# Mutations in a minibinder against a STAS domain-containing protein

The target is a STAS domain-containing protein from Gammaproteobacteria.

Target sequence: MTNRTSFSCGENLDIAHANSMHQRLQKSLQKSAVIELKADKVSKADTAGLQLLAALAIEVTRRGGHLIWKKPSDTLLTTAQQLGLSQALMLENT

Starting binder: SITQLGPNEYLFVNTETFTNKNGNERTVTMRTKLSEDTPSPLDKYFKMLKKFIKIIKRDQGLPVDEDDDEDEEEGEDDEIVLN

A model of the two together, with the target as the first chain:
Amino acid sequence: MTNRTSFSCGENLDIAHANSMHQRLQKSLQKSAVIELKADKVSKADTAGLQLLAALAIEVTRRGGHLIWKKPSDTLLTTAQQLGLSQALMLENT
Amino acid sequence: SITQLGPNEYLFVNTETFTNKNGNERTVTMRTKLSEDTPSPLDKYFKMLKKFIKIIKRDQGLPVDEDDDEDEEEGEDDEIVLN
């Protein structure tokens, strides 16, 4: 039984990659409701990509878990703040 | 944007502006309500996003998947509006 699982955000958290993000997130959720998001290489994000992760935050919360951010990039932090998504993404304590 | 409607209830709003096949600027807005009571918030959001993309592609004259498997509609809580 895995206490947590890792998800590498890669470079792109955007609408163009939403399908692959969704499939990969579903696989991570099959392993654990505590998901470690490795976000050090995120260089592109938009509303759709970040809202998909906000929906993930609600999903893990209903399962009794939470998100853990690892090295969120400046691009991710700035974009999330500009879009008003920092709280929903659980980024305000980073 | 995400607006908290209550203790465990959120309204997700995504607005995109694009140029359609006729050269006109169009705006499409997706609104979906998610909560901890939603049976699969991640899947619900993604299903709405697929519909959102389909509407944009159709208006741009791009190929769309004509037959995604249609799940039950979440009518009163969810909408996509093309202006």

None of these binders was made or tested, so all structures and binding effects are predictions.

## Asn14Asp

This variant was about as good a predicted binder as the starting design and was not kept. On the binder's second strand, Asn14 had packed against target Thr47, whereas aspartate hydrogen-bonded to target Gln51. Binder Val13 lost its backbone bond to that glutamine, possibly cancelling any gain.

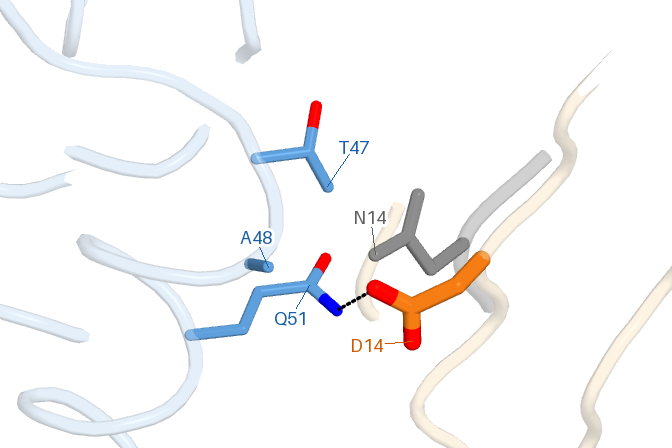
Asn14Asp with the old side chain gray, the new one orange, and target Thr47, Ala48 and Gln51 blue. Throughout, dashed lines are the polar contacts of just the one model drawn; the discussion ignores those that don't recur across predictions.

## Leu34Arg

Leu34Arg made a poorer predicted binder. The third-strand leucine had rested on target Ala55 and Ile58, but arginine only grazed Ile58. A long, charged side chain probably suited this nonpolar patch badly.

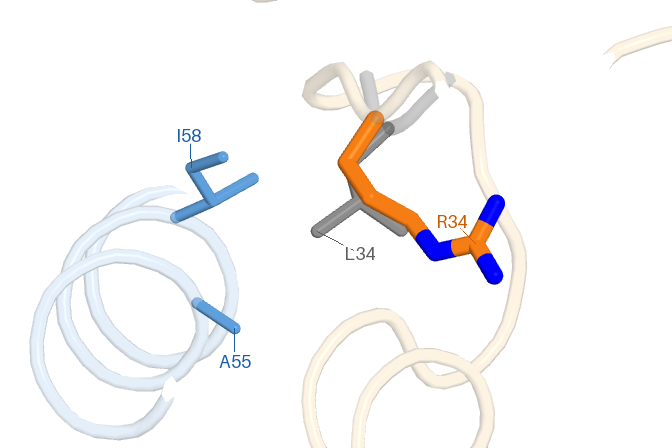
Leu34Arg beside target Ala55 and Ile58.

## Phe12Asp + Glu36Asp + Phe52Ile + Ile53Tyr

The result was a much poorer predicted binder. Second-strand Phe12 had covered target Gln51, Ala54, Ala55 and Ile58, while aspartate offered only a hydrogen bond to Gln51. Binder Asp36 lost the glutamate's contact with target Thr61 and its backbone bond to target Arg62. In the binder's helix, Ile52 left target Ile15, though Tyr53 still reached it. Lost nonpolar packing is a plausible cause, but no mutation was isolated.

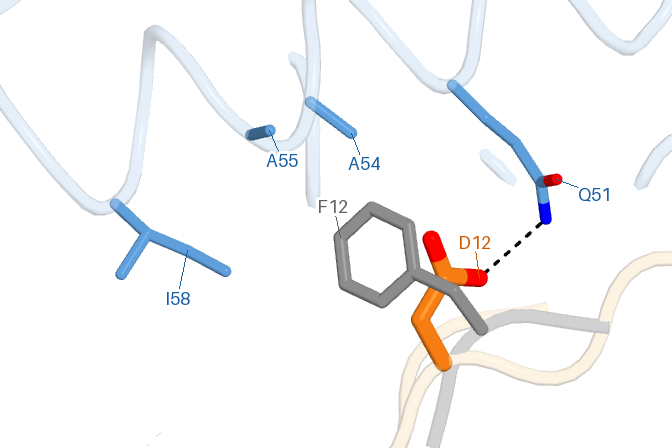
Phe12Asp beside target Gln51, Ala54, Ala55 and Ile58.

## Val13Thr

Val13Thr gave a comparable predicted binder and was set aside. This strand residue bonded to target Gln51 through its backbone, which threonine did equally.

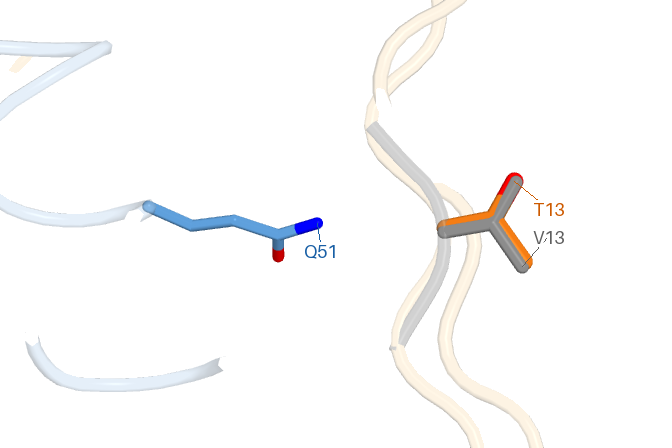
Val13Thr beside target Gln51.

## Phe12Tyr + Asn14Leu + Ser40Tyr + Tyr45His

This combination was a poorer predicted binder. Binder Tyr12 kept the ring's packing and added a hydrogen bond to the backbone of target Ala54. Leu14 lay against target Thr47 and Ala48, and loop residue Tyr40 stayed peripheral. In the binder's helix, His45 still packed on target Gln51, Leu52 and Ala55 but lacked the tyrosine's hydrogen bond to Gln51, which may have contributed.

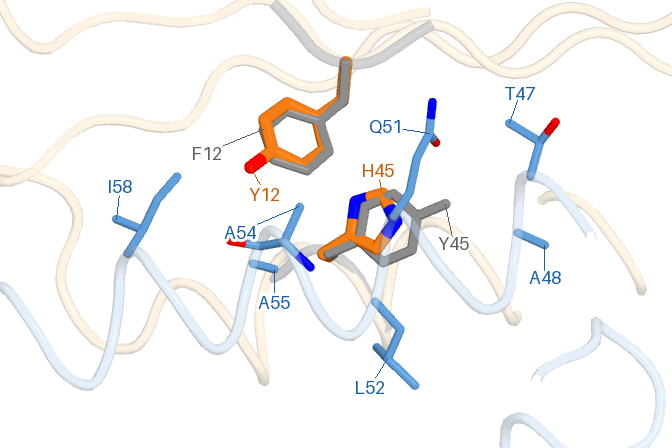
Phe12Tyr and Tyr45His with target residues including Gln51, Leu52, Ala54, Ala55 and Ile58.

## Asn14Asp + Val28Ala + Leu42Phe + Gly75Asp

These mutations produced a better predicted binder, and all four entered the working design. Helix residue Leu42 had sat among target His22, Leu25, Leu52, Leu56 and Glu59. Phenylalanine kept those contacts and also reached Gln26, perhaps filling the largely nonpolar pocket more fully. Binder Asp14 now packed on target Thr47 and Ala48 and hydrogen-bonded to the Ala48 backbone. Binder positions 28 and 75 made no lasting contact. Asn14Asp alone had been neutral, making Phe42 an attractive but unproven explanation.

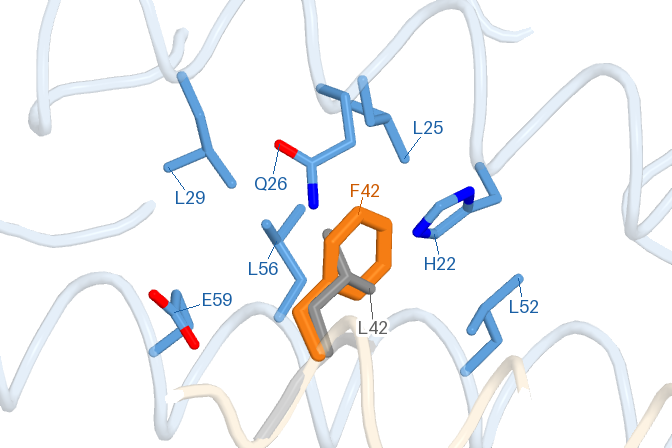
Leu42Phe among target His22, Leu25, Gln26, Leu29, Leu52, Leu56 and Glu59.

## Ser35Met + Pro39Glu + Pro41His + Phe46Ser

The variant was a poorer predicted binder than the working design. Binder Met35 made no stable contact, and Glu39 lost the proline's backbone bond to target Arg62. In the binder's helix, His41 kept target Ile58 but not Glu59, while Ser46 hydrogen-bonded to target His22 but gave up the ring's packing on Asn19. These scattered losses may have added up.

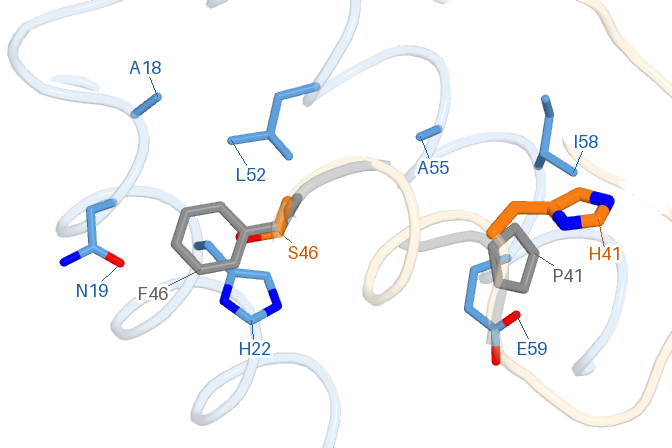
Pro41His and Phe46Ser with target residues including Asn19, His22, Ile58 and Glu59.

## Val13Thr

On the updated working design, Val13Thr again yielded an essentially unchanged predicted binder and was dropped. The backbone bond to target Gln51 persisted, suggesting that this side chain mattered little.

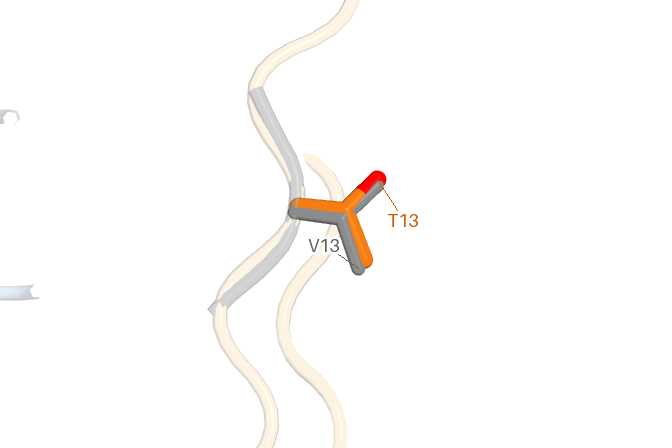
Val13Thr, with no target residue near enough to be drawn.

## Pro41Gln + Asp43Ile + Tyr45Arg + Phe46Ile

Together these gave a far poorer predicted binder. The original helix residues had supplied hydrogen bonds from Asp43 to target His22 and Gln26 and from Tyr45 to target Gln51, along with proline and aromatic packing. The variant could not be placed reliably on the target, so its contacts could not be interpreted.

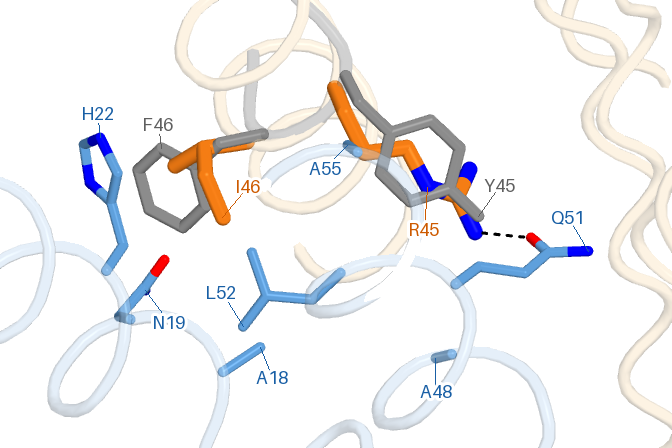
Tyr45Arg and Phe46Ile with target residues including Asn19, His22, Gln51 and Leu52.

## Phe12Ala + Leu34Phe + Phe42Tyr + Leu49Arg

This variant was also a much poorer predicted binder. Binder Ala12 merely brushed target Gln51, and Tyr42 no longer packed on target Gln26 or Glu59. Binder Phe34 retained the leucine's contacts, and Arg49 lay against target Ile15 and Ala48. Removing the ring at position 12 was the most conspicuous loss, although its share could not be separated.

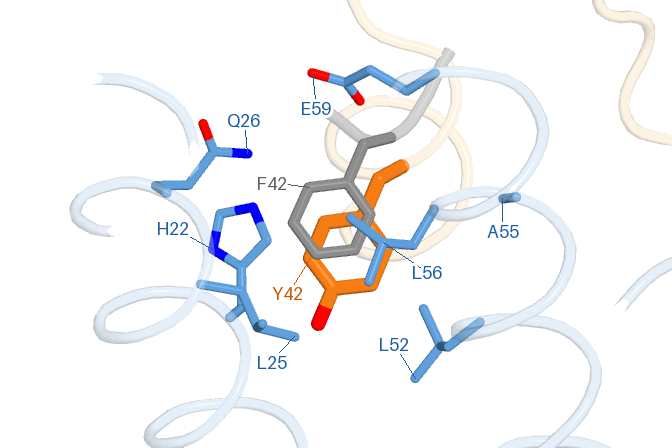
Phe42Tyr among target residues including His22, Leu25, Leu52 and Leu56.

## Phe12Ser + Glu16Ala + Tyr45Phe + Phe46Met

A much poorer predicted binder resulted. Binder Ser12 exchanged broad packing for a hydrogen bond to target Gln51, while Phe45 lost its bond to that residue. Ala16 removed a negative charge near target Asp46, and Met46 on the binder extended to target Ala18 and Leu52. Any benefit from these last two was evidently outweighed.

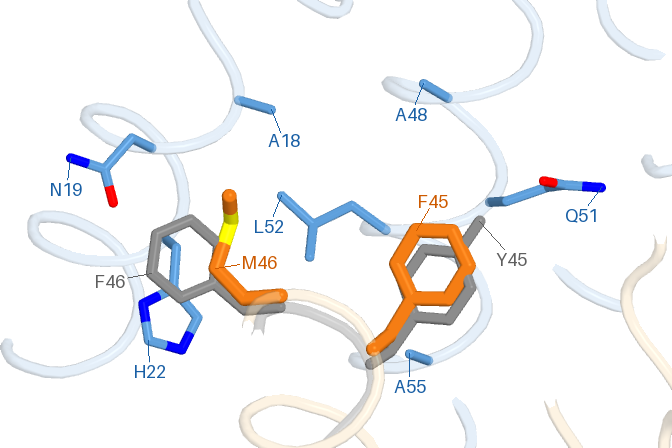
Tyr45Phe and Phe46Met with target residues including Ala18, His22, Gln51 and Leu52.

## Asp37Tyr

Asp37Tyr was a better predicted binder and joined the working design. Neither loop residue touched the target consistently, but nearby binder contacts shifted. Ser35 gained a backbone bond to target Arg62, Ser40 hydrogen-bonded to target Glu59, and Pro41 packed on Arg62, while Leu34 left target Ile58. The effect was probably indirect, perhaps through loop shape or reduced negative charge.

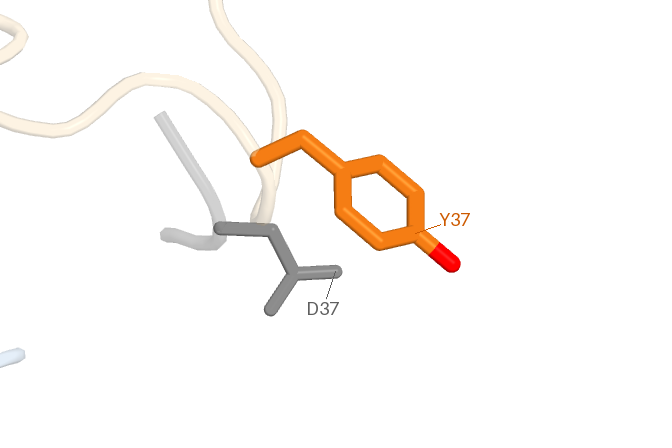
Asp37Tyr, with the old binder laid onto the new pose and no target residue near enough to be drawn.

## Tyr45Phe

On its own, Tyr45Phe made a far poorer predicted binder. The ring still packed on target Gln51, Leu52 and Ala55, but the hydrogen bond to Gln51 disappeared. Because only the hydroxyl was removed, that bond appeared to be important.

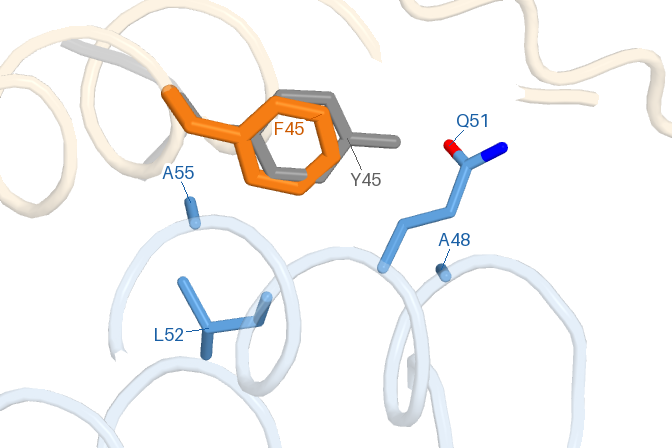
Tyr45Phe beside target Ala48, Gln51, Leu52 and Ala55.

## Tyr45Leu

Leucine at this position likewise gave a much poorer predicted binder. It lacked the bond to target Gln51 and also fell short of target Leu52, reinforcing the inference that nonpolar bulk could not replace tyrosine.

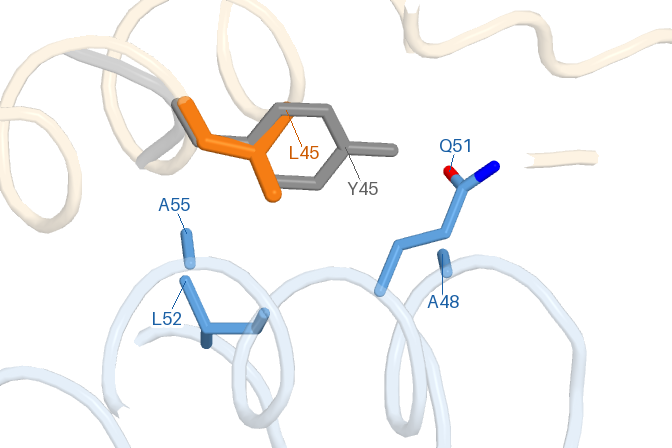
Tyr45Leu beside target Ala48, Gln51, Leu52 and Ala55.

## Ser40Asn

Ser40Asn was a poorer predicted binder. The loop serine had hydrogen-bonded to target Glu59, which asparagine scarcely reached, and binder Phe42 lost its backbone bond to the same glutamate. The smaller serine probably fitted better at the entrance to the helix.

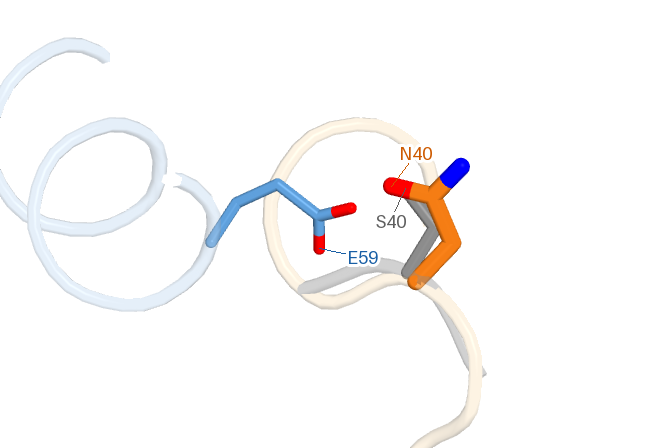
Ser40Asn beside target Glu59.

## Ile2Trp + Asp14Ala + Pro39Arg + Phe42Met

This set produced a far poorer predicted binder. First-strand Trp2 kept target Leu85 and bonded to the backbone of target Gly84, but stopped packing on Gln51. Binder Ala14 lost the aspartate's bond to target Ala48, and Met42 reached target Leu29 at the expense of Leu52 and Glu59 packing. Binder Arg39 gained a backbone bond to target Arg62, but the unchanged Phe12 left target Ala55 and Ile58. Any of these shifts could have contributed.

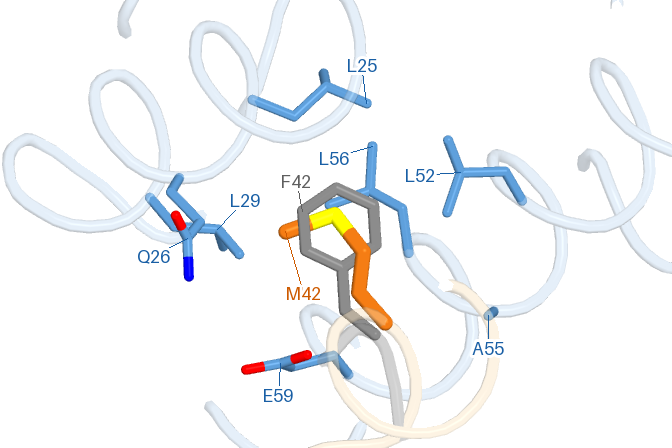
Phe42Met among target residues including Leu25, Leu29, Leu52, Leu56 and Glu59.

## Phe12Gln

Phe12Gln alone was a much poorer predicted binder. Glutamine hydrogen-bonded to both the side chain and backbone of target Gln51, but abandoned Ala54, Ala55 and Ile58. Binder Tyr45 also lost its bond to Gln51. The new polar contacts apparently could not compensate for either the missing ring or that disruption.

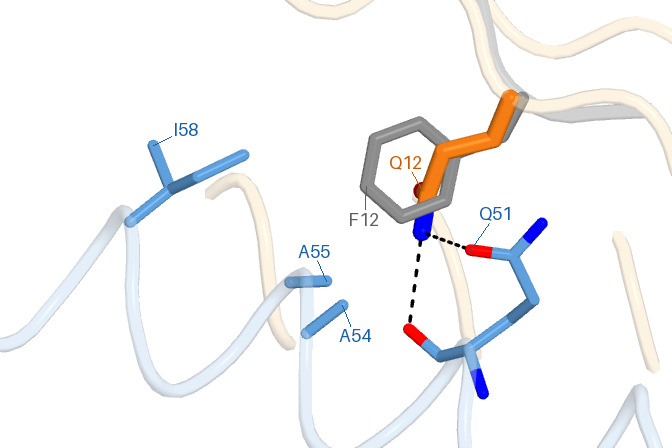
Phe12Gln beside target Gln51, Ala54, Ala55 and Ile58.

## What the predictions favored

The best design carried Asn14Asp + Val28Ala + Asp37Tyr + Leu42Phe + Gly75Asp. It was a better predicted binder than the start, with a confidently modelled interface.

Final binder: SITQLGPNEYLFVDTETFTNKNGNERTATMRTKLSEYTPSPFDKYFKMLKKFIKIIKRDQGLPVDEDDDEDEEEDEDDEIVLN

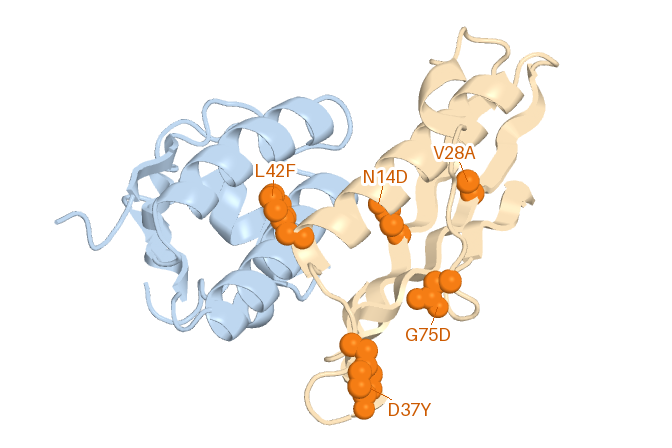
The final complex, with the target pale blue, the binder pale orange and the mutated side chains as orange spheres.

The clearest preferences lay around target Gln51 and Ala55. The predictions favored phenylalanine at binder position 12, covering target Ala54, Ala55 and Ile58, and tyrosine at 45, combining packing with a hydrogen bond to Gln51. They also preferred nonpolar leucine to arginine at binder position 34, and serine to asparagine at 40, beside target Glu59. Tyrosine improved on aspartate at binder position 37 without lasting direct contact.

Support was less direct for binder Phe42 in the pocket lined by target Leu25, Leu52 and Leu56, for Pro41, Asp43 and Phe46 around it, and for Asp14 beside target Ala48, since the evidence favoring them came from combined mutations. Binder position 13 tolerated either valine or threonine. Above all, the predictions argued against trading the Phe12 ring for a small or polar side chain, even one that gained hydrogen bonds, and against removing the Tyr45 hydroxyl.